# Interface mutations in a minibinder against a MarR family regulator

The binder covered a surface of a bacterial MarR family transcriptional regulator made up of a helical stretch, a short strand and adjoining loops. The helical part offered a proline and small alanine and glycine residues between acidic side chains, and the strand added aromatic rings. All complex structures were computed, and effects on binding were estimated from those models rather than measured.

Target sequence: MSAEHRIRVARVYDQPSDDDGVRILVDRVWPRGFRKDDPRVGHWFKDAAPSAELRHWYDHRPERFDEFVSRYEQELSTPEGQAAVAGLRELIGSHTATLVTATRELAGSQAAVLAELLNS

Starting binder, 64 residues: SSLSRPVRADLLRRFRRRFREFSGAQRRRFFNVLREFIRRRIKPSLESLIGAAAWAAEQGRKVQ

Co-folded model of the target and the binder:
Amino acid sequence: MSAEHRIRVARVYDQPSDDDGVRILVDRVWPRGFRKDDPRVGHWFKDAAPSAELRHWYDHRPERFDEFVSRYEQELSTPEGQAAVAGLRELIGSHTATLVTATRELAGSQAAVLAELLNS
Amino acid sequence: SSLSRPVRADLLRRFRRRFREFSGAQRRRFFNVLREFIRRRIKPSLESLIGAAAWAAEQGRKVQ
Repeated sequence: MSAEHRIRVARVYDQPSDDDGVRILVDRVWPRGFRKDDPRVGHWFKDAAPSAELRHWYDHRPERFDEFVSRYEQELSTPEGQAAVAGLRELIGSHTATLVTATRELAGSQAAVLAELLNS
Repeated sequence: SSLSRPVRADLLRRFRRRFREFSGAQRRRFFNVLREFIRRRIKPSLESLIGAAAWAAEQGRKVQ
């Protein structure tokens, strides 16, 4: 039986589910109003987040999504980007995982890009 | 870092084993990645240090 989609994406605000596996917050900035030990976050791993420059340029503008994906994948292809992604893979191991983000639109988020990368 | 103690201990054990087996070239690749984090003013997490070691170990496989 194939485990084709063992890495999922959710909003950090969504209630944790038994099916989540390891929950990992992949935002660079901590969600506003969350306590340090909030169980909805799980592990905070910010090192694979888009650069501040790319994030500010994108500013969640949906018309920029295709270019955002291209530029983010370029950042992830650098040695330090590849190291960050490898760190995320080591953290997850063979478990299923849910990448969580405070971003409003999941399909336009860096978490969606990361999940696609990790599932490939 | 919000890693549980058992997860952190397992990650550190795997990192130490891998690092101990590095050639000189693999060590240089690892430290070059750390330099890039510093150059970009990013303090790497424990997870990213472990990832840098995994990346350094795998570089020779991709160049063939």

In the starting model, the binder's first helix reached target E90, its second lay against target P79 and E80, and its third touched both the strand and the helical stretch. Each trial was built on and compared with the working design, the best variant up to that point.

## 1. L3->F

The mutation L3->F, in the binder's N-terminal loop, was predicted to leave binding about the same. Leucine rested against target H43, and the larger phenylalanine also reached target L91. The extra nonpolar contact brought no evident benefit, and leucine stayed.

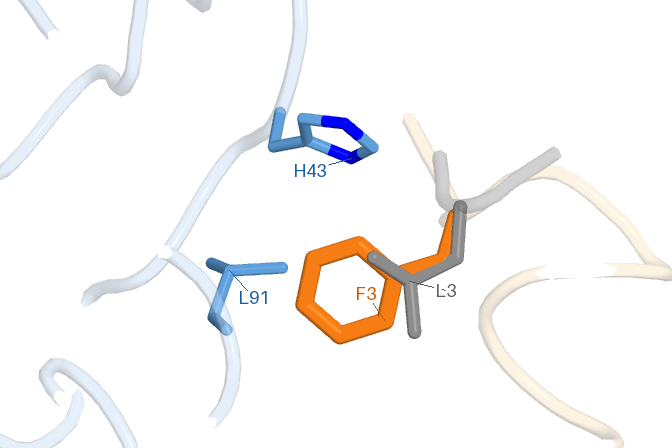
L3->F beside target H43 and L91, with the old side chain in gray, the new one in orange and target residues in blue. Here and below, any dashes link polar atoms that lie close in one sampled model; only those that persist from model to model count as bonds in the text.

## 2. L3->Q

With L3->Q, predicted binding was essentially unchanged. The polar glutamine gave up leucine's contact with target H43, while binder F37 and E47 gained contacts with target A83 and L91, respectively. Either these compensated or the leucine contributed little.

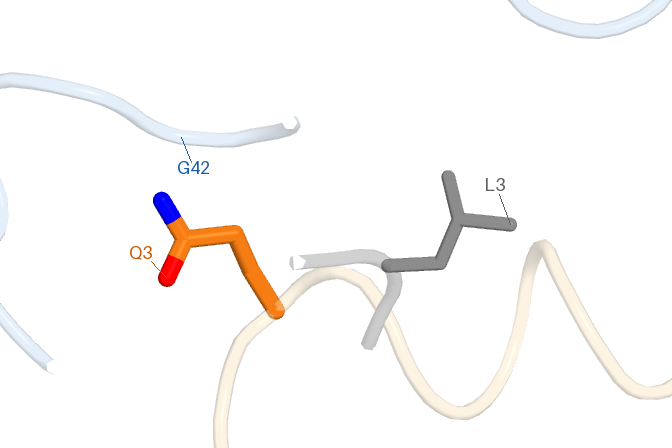
L3->Q near target G42, with the old binder superimposed on the new pose.

## 3. G51->W

G51->W, in the binder's third helix, was predicted to impair binding. Glycine had grazed target A83, A86 and G87, whereas the variant could not be placed reliably. The helices probably approached too closely here to admit an indole ring.

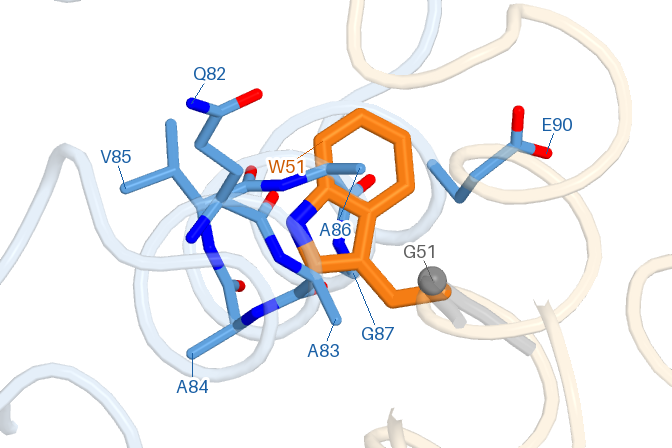
G51->W overlaid on the earlier pose, with target residues including A83, A86 and G87.

## 4. V33->F

Impaired binding was predicted for V33->F in the binder's second helix. Valine had sat against target P79, and phenylalanine left the binding arrangement uncertain. The ring may have been too large for a site that accommodated a compact side chain.

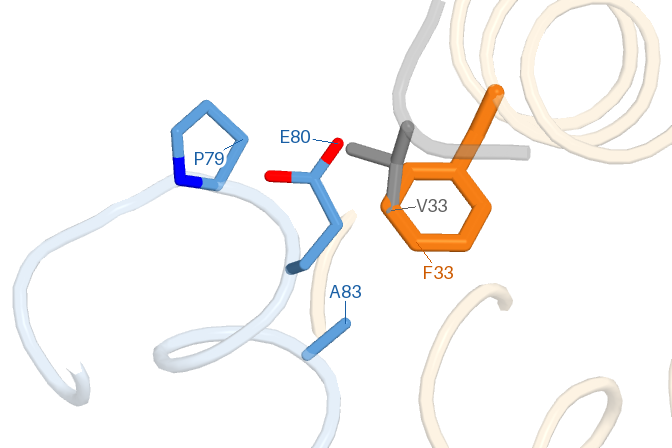
V33->F with target P79, E80 and A83.

## 5. L3->T

L3->T made no appreciable difference to predicted binding. The shorter threonine only brushed target H43, and binder R14 lost its hydrogen bond to the backbone of target E90. Position 3 thus appeared tolerant of aromatic, aliphatic and polar side chains.

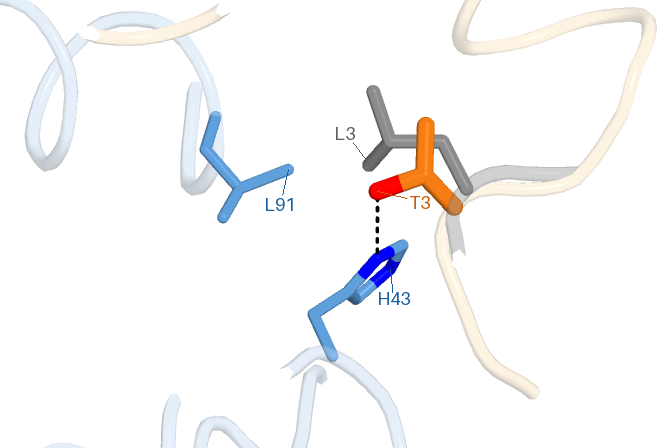
L3->T with target H43 and L91.

## 6. S45->P/A52->L

Together, S45->P/A52->L were predicted to impair binding. Binder S45, in the loop before the third helix, had hydrogen-bonded to target D47 through both backbone and side chain, and binder A52, within that helix, had lightly touched target A83. The variant had no dependable placement. Proline lacks both the backbone NH and the hydroxyl of serine, and leucine adds bulk, so either mutation could have been responsible.

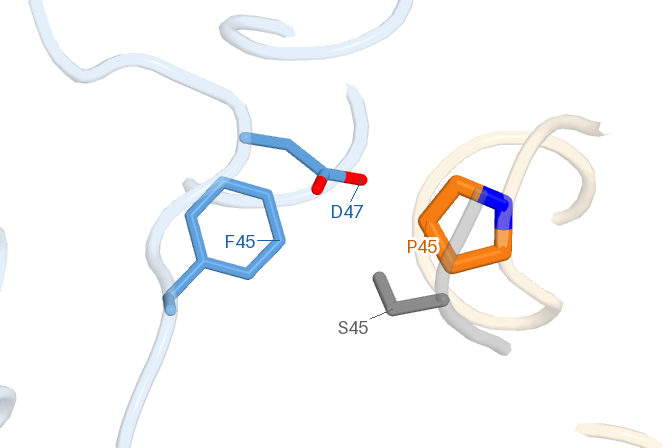
S45->P with target F45 and D47.

## 7. F37->N

F37->N, in the binder's second helix, impaired predicted binding. The phenyl ring had lain against target E80, and with asparagine the complex was no longer modelled with confidence. A short polar group probably could not replace the ring's broad nonpolar surface.

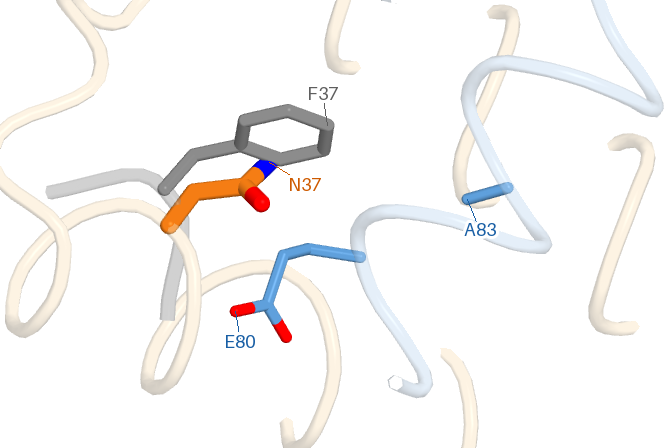
F37->N overlaid on the earlier pose, with target E80 and A83.

## 8. A52->G

The models indicated that A52->G would impair binding. Alanine's contact with target A83 was marginal and hardly explained why the variant's position became uncertain. Glycine's flexibility may have destabilized the binder's third helix.

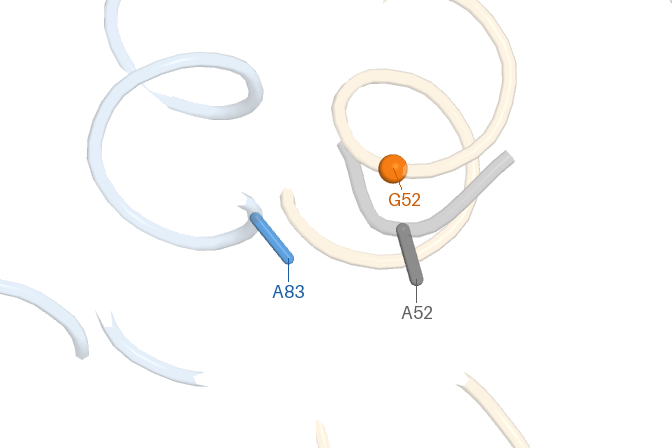
A52->G with target A83.

## 9. W55->Y

W55->Y, in the binder's third helix, was predicted to improve binding. Tyrosine kept tryptophan's packing against target P79 and Q82 but lost the hydrogen bond to Q82. Elsewhere, binder S2 gained a hydrogen bond to target H43, and binder F37 and E47 met target A83 and L91, respectively. The smaller ring may have let the binder settle better, although the same packing gains had brought no benefit in trial 2. This variant replaced the starting sequence as the working design.

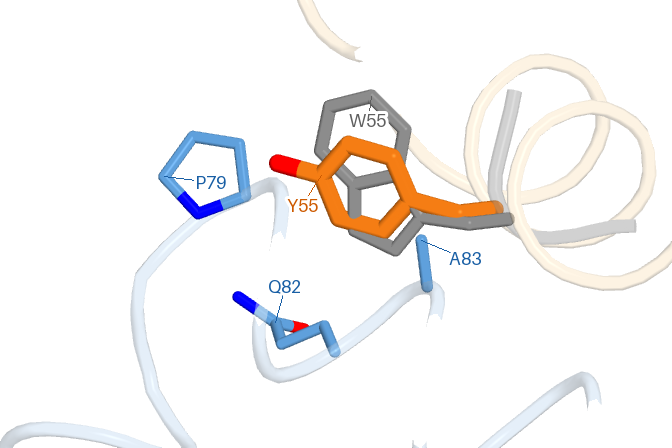
W55->Y with target P79, Q82 and A83.

## 10. S48->T

For S48->T, also in the third helix, a large improvement in binding was predicted. Threonine preserved serine's hydrogen bond and packing with target D47 and additionally touched target A83 and A84. Its extra methyl group plausibly filled space beside these alanines while the hydroxyl still served the carboxylate. The mutation was carried forward.

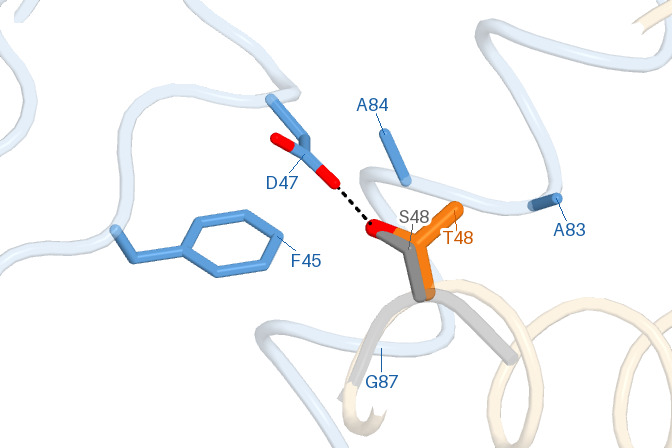
S48->T with target F45, D47, A83, A84 and G87.

## 11. R40->K/E47->D

The pair R40->K/E47->D was predicted to improve binding, and both entered the working design. In the second helix, lysine kept arginine's packing and salt bridge with target E80. In the third, aspartate kept glutamate's hydrogen bond to target H43 and its contact with target F45.

The differences lay nearby. Binder V33 reached target A83, while target D47 gained packing from binder F37 and a backbone hydrogen bond from binder T48. Binder S45 lost its hydrogen bonds to target D47, as did binder R14 its bond to the backbone of target E90. Shorter side chains of unchanged charge may have allowed a better seating, but neither mutation was tested alone.

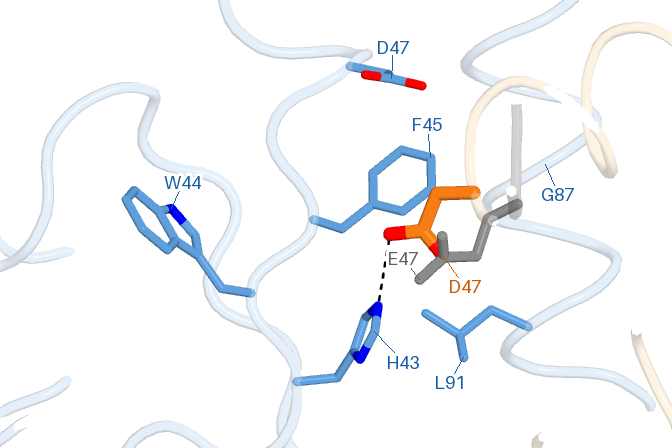
Binder E47->D with target residues including H43, F45 and L91.

## 12. T48->S

The reversion T48->S was expected to impair binding. Serine retained the side-chain hydrogen bond to target D47 but not the backbone one. Together with trial 10, this suggested that threonine's branched shape supplied a fit that a hydroxyl alone did not.

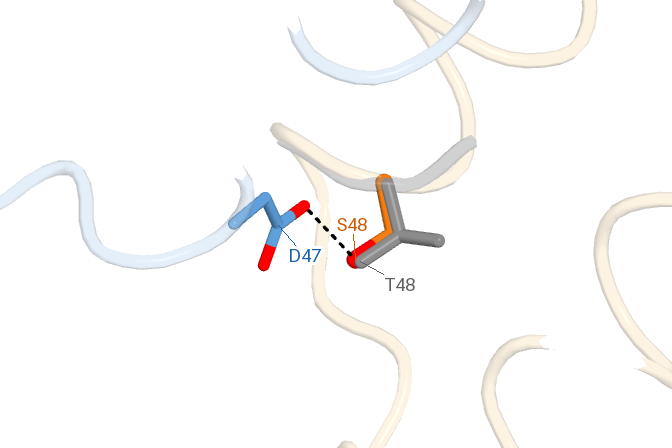
T48->S with target D47.

## 13. G51->A

G51->A was predicted to impair binding severely. Where glycine had only skimmed the target helix, alanine rested on target A83. Binder F37 and A54 gained contacts with target A83 and A86, respectively, while binder V33 lost its contact with A83. These changes did not readily explain so large a penalty. As with tryptophan in trial 3, a side chain here probably disturbed the close approach of the helices.

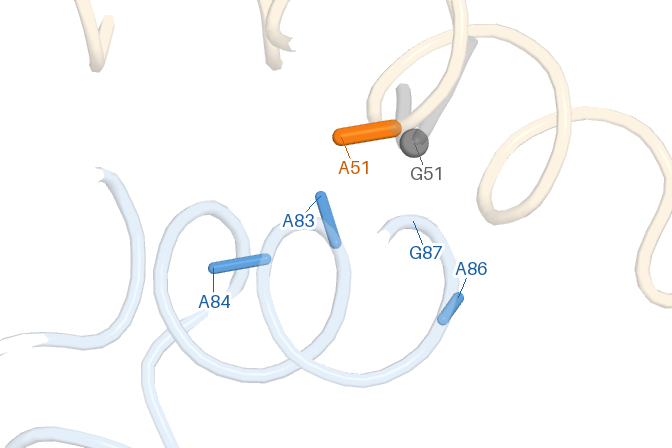
G51->A with target A83, A84, A86 and G87.

## 14. Y55->R

Predicted binding was greatly impaired by Y55->R. Tyrosine had covered target P79, Q82 and A83, and the arginine variant found no reliable arrangement. Since tryptophan and tyrosine both packed here, the patch seemed to suit an aromatic ring better than a flexible, charged chain.

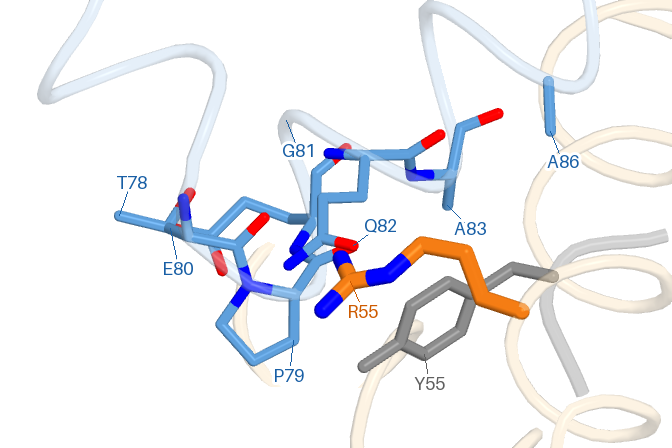
Y55->R overlaid on the earlier pose, with target residues including P79, Q82 and A83.

## 15. F37->M

F37->M was roughly neutral for predicted binding and was not kept. Phenylalanine touched target D47 and E80, whereas methionine touched target E80, A83 and A84, and binder I42 took up contact with target D47. Set against asparagine in trial 7, this implied a need for nonpolar bulk, not necessarily aromatic.

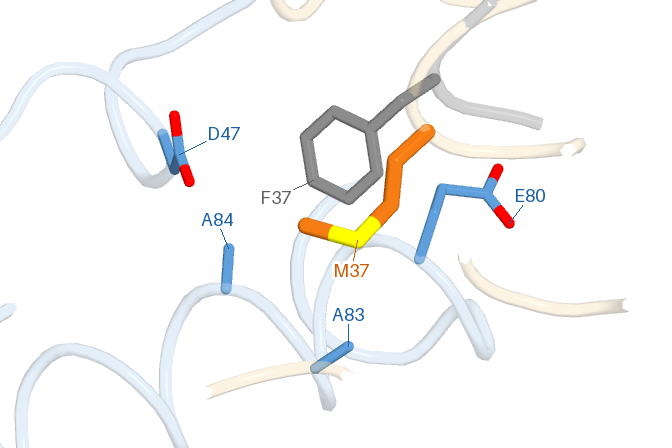
F37->M with target D47, E80, A83 and A84.

## 16. S45->K

A large impairment of binding was predicted for S45->K. Serine by now made only glancing contact with target D47, yet the lysine variant could not be positioned with confidence. The contacts did not explain this, although a long side chain may have fitted the loop poorly despite the nearby negative charge.

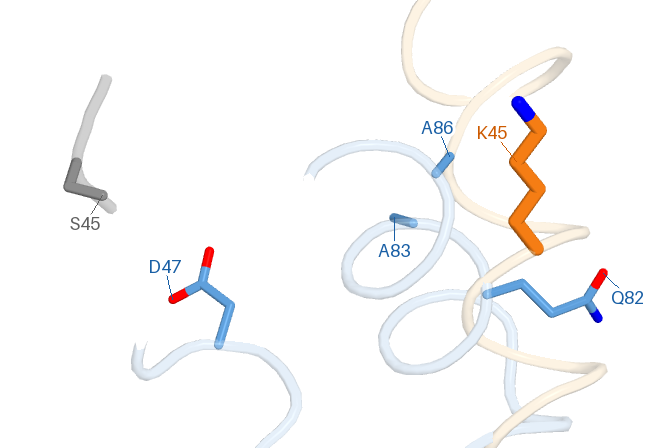
S45->K overlaid on the earlier pose, with target D47, Q82, A83 and A86.

## 17. A52->W

A52->W strongly impaired modelled binding. Alanine had just reached target A83, and tryptophan left the binder's placement unresolved. Given the results with glycine and, less directly, leucine, alanine probably offered a useful combination of small size and helix stability.

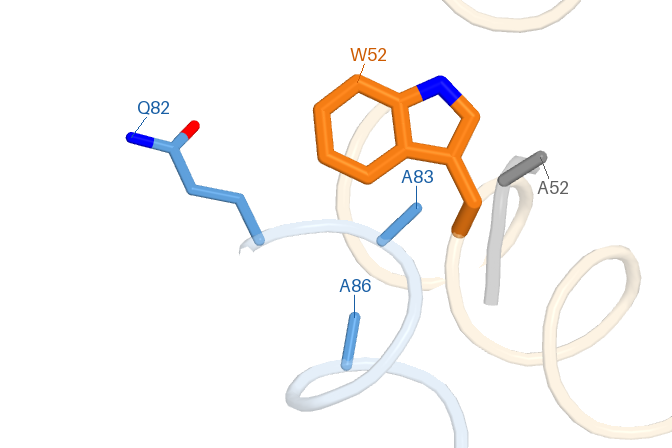
A52->W with target Q82, A83 and A86.

## 18. K62->S

Binding was predicted to stay much the same with K62->S, in the binder's C-terminal loop. Neither residue made lasting contact with the target, consistent with a position outside the interface, although binder V33 lost its contact with target A83. Lysine was retained.

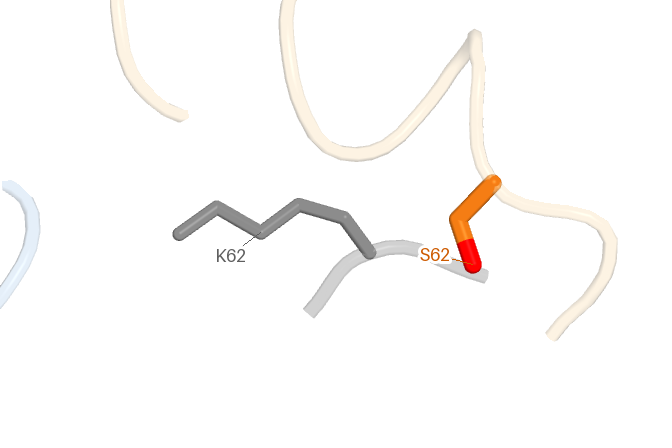
K62->S with the old binder superimposed on the new pose and no target residue near enough to draw.

## 19. I42->L/D47->F

The binder mutations I42->L/D47->F were predicted to impair binding. At loop position 42, both isomers scarcely reached target R28. At binder position 47, phenylalanine kept contact with target F45 and added target L91 but lost the hydrogen bond to target H43. That loss was a plausible cause, though the two mutations were not separated.

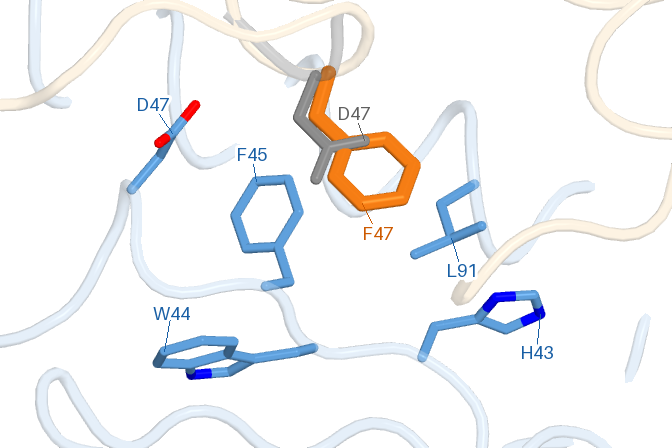
Binder D47->F with target H43, W44, F45, D47 and L91.

## The final design and the target's preferences

The best design was that of trial 11, which differed from the start by R40->K/E47->D/S48->T/W55->Y. Its predicted binding was greatly improved over the start, and its interface was modelled with confidence.

Final sequence: SSLSRPVRADLLRRFRRRFREFSGAQRRRFFNVLREFIRKRIKPSLDTLIGAAAYAAEQGRKVQ

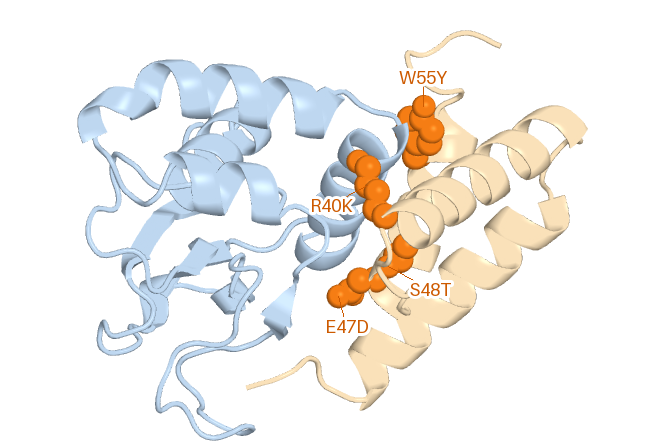
The final complex, with the target in pale blue, the binder in pale orange and side chains that differ from the start as orange spheres.

The predictions favored a close fit against the target's small helical residues, with glycine at binder position 51 and alanine at 52. Around them, they favored tyrosine at 55 over target P79, Q82 and A83, a compact valine at 33, and a sizeable nonpolar residue, phenylalanine or methionine, at 37. Threonine was preferred at 48, where it hydrogen-bonded to target D47.

Binder K40, opposite target E80, and binder D47, beside target H43 and F45, were favored as a pair. Binder R14 and R18 formed salt bridges with target E90, against which binder I50 and A54 also lay, but these positions were not varied. Binder positions 3 and 62 tolerated the substitutions tried. The predictions argued against added bulk at binder positions 33, 51 and 52, glycine at 52, asparagine at 37, arginine at 55, and lysine or possibly proline at 45. Even on this acidic surface, they favored close fit over added positive charge at the positions tested.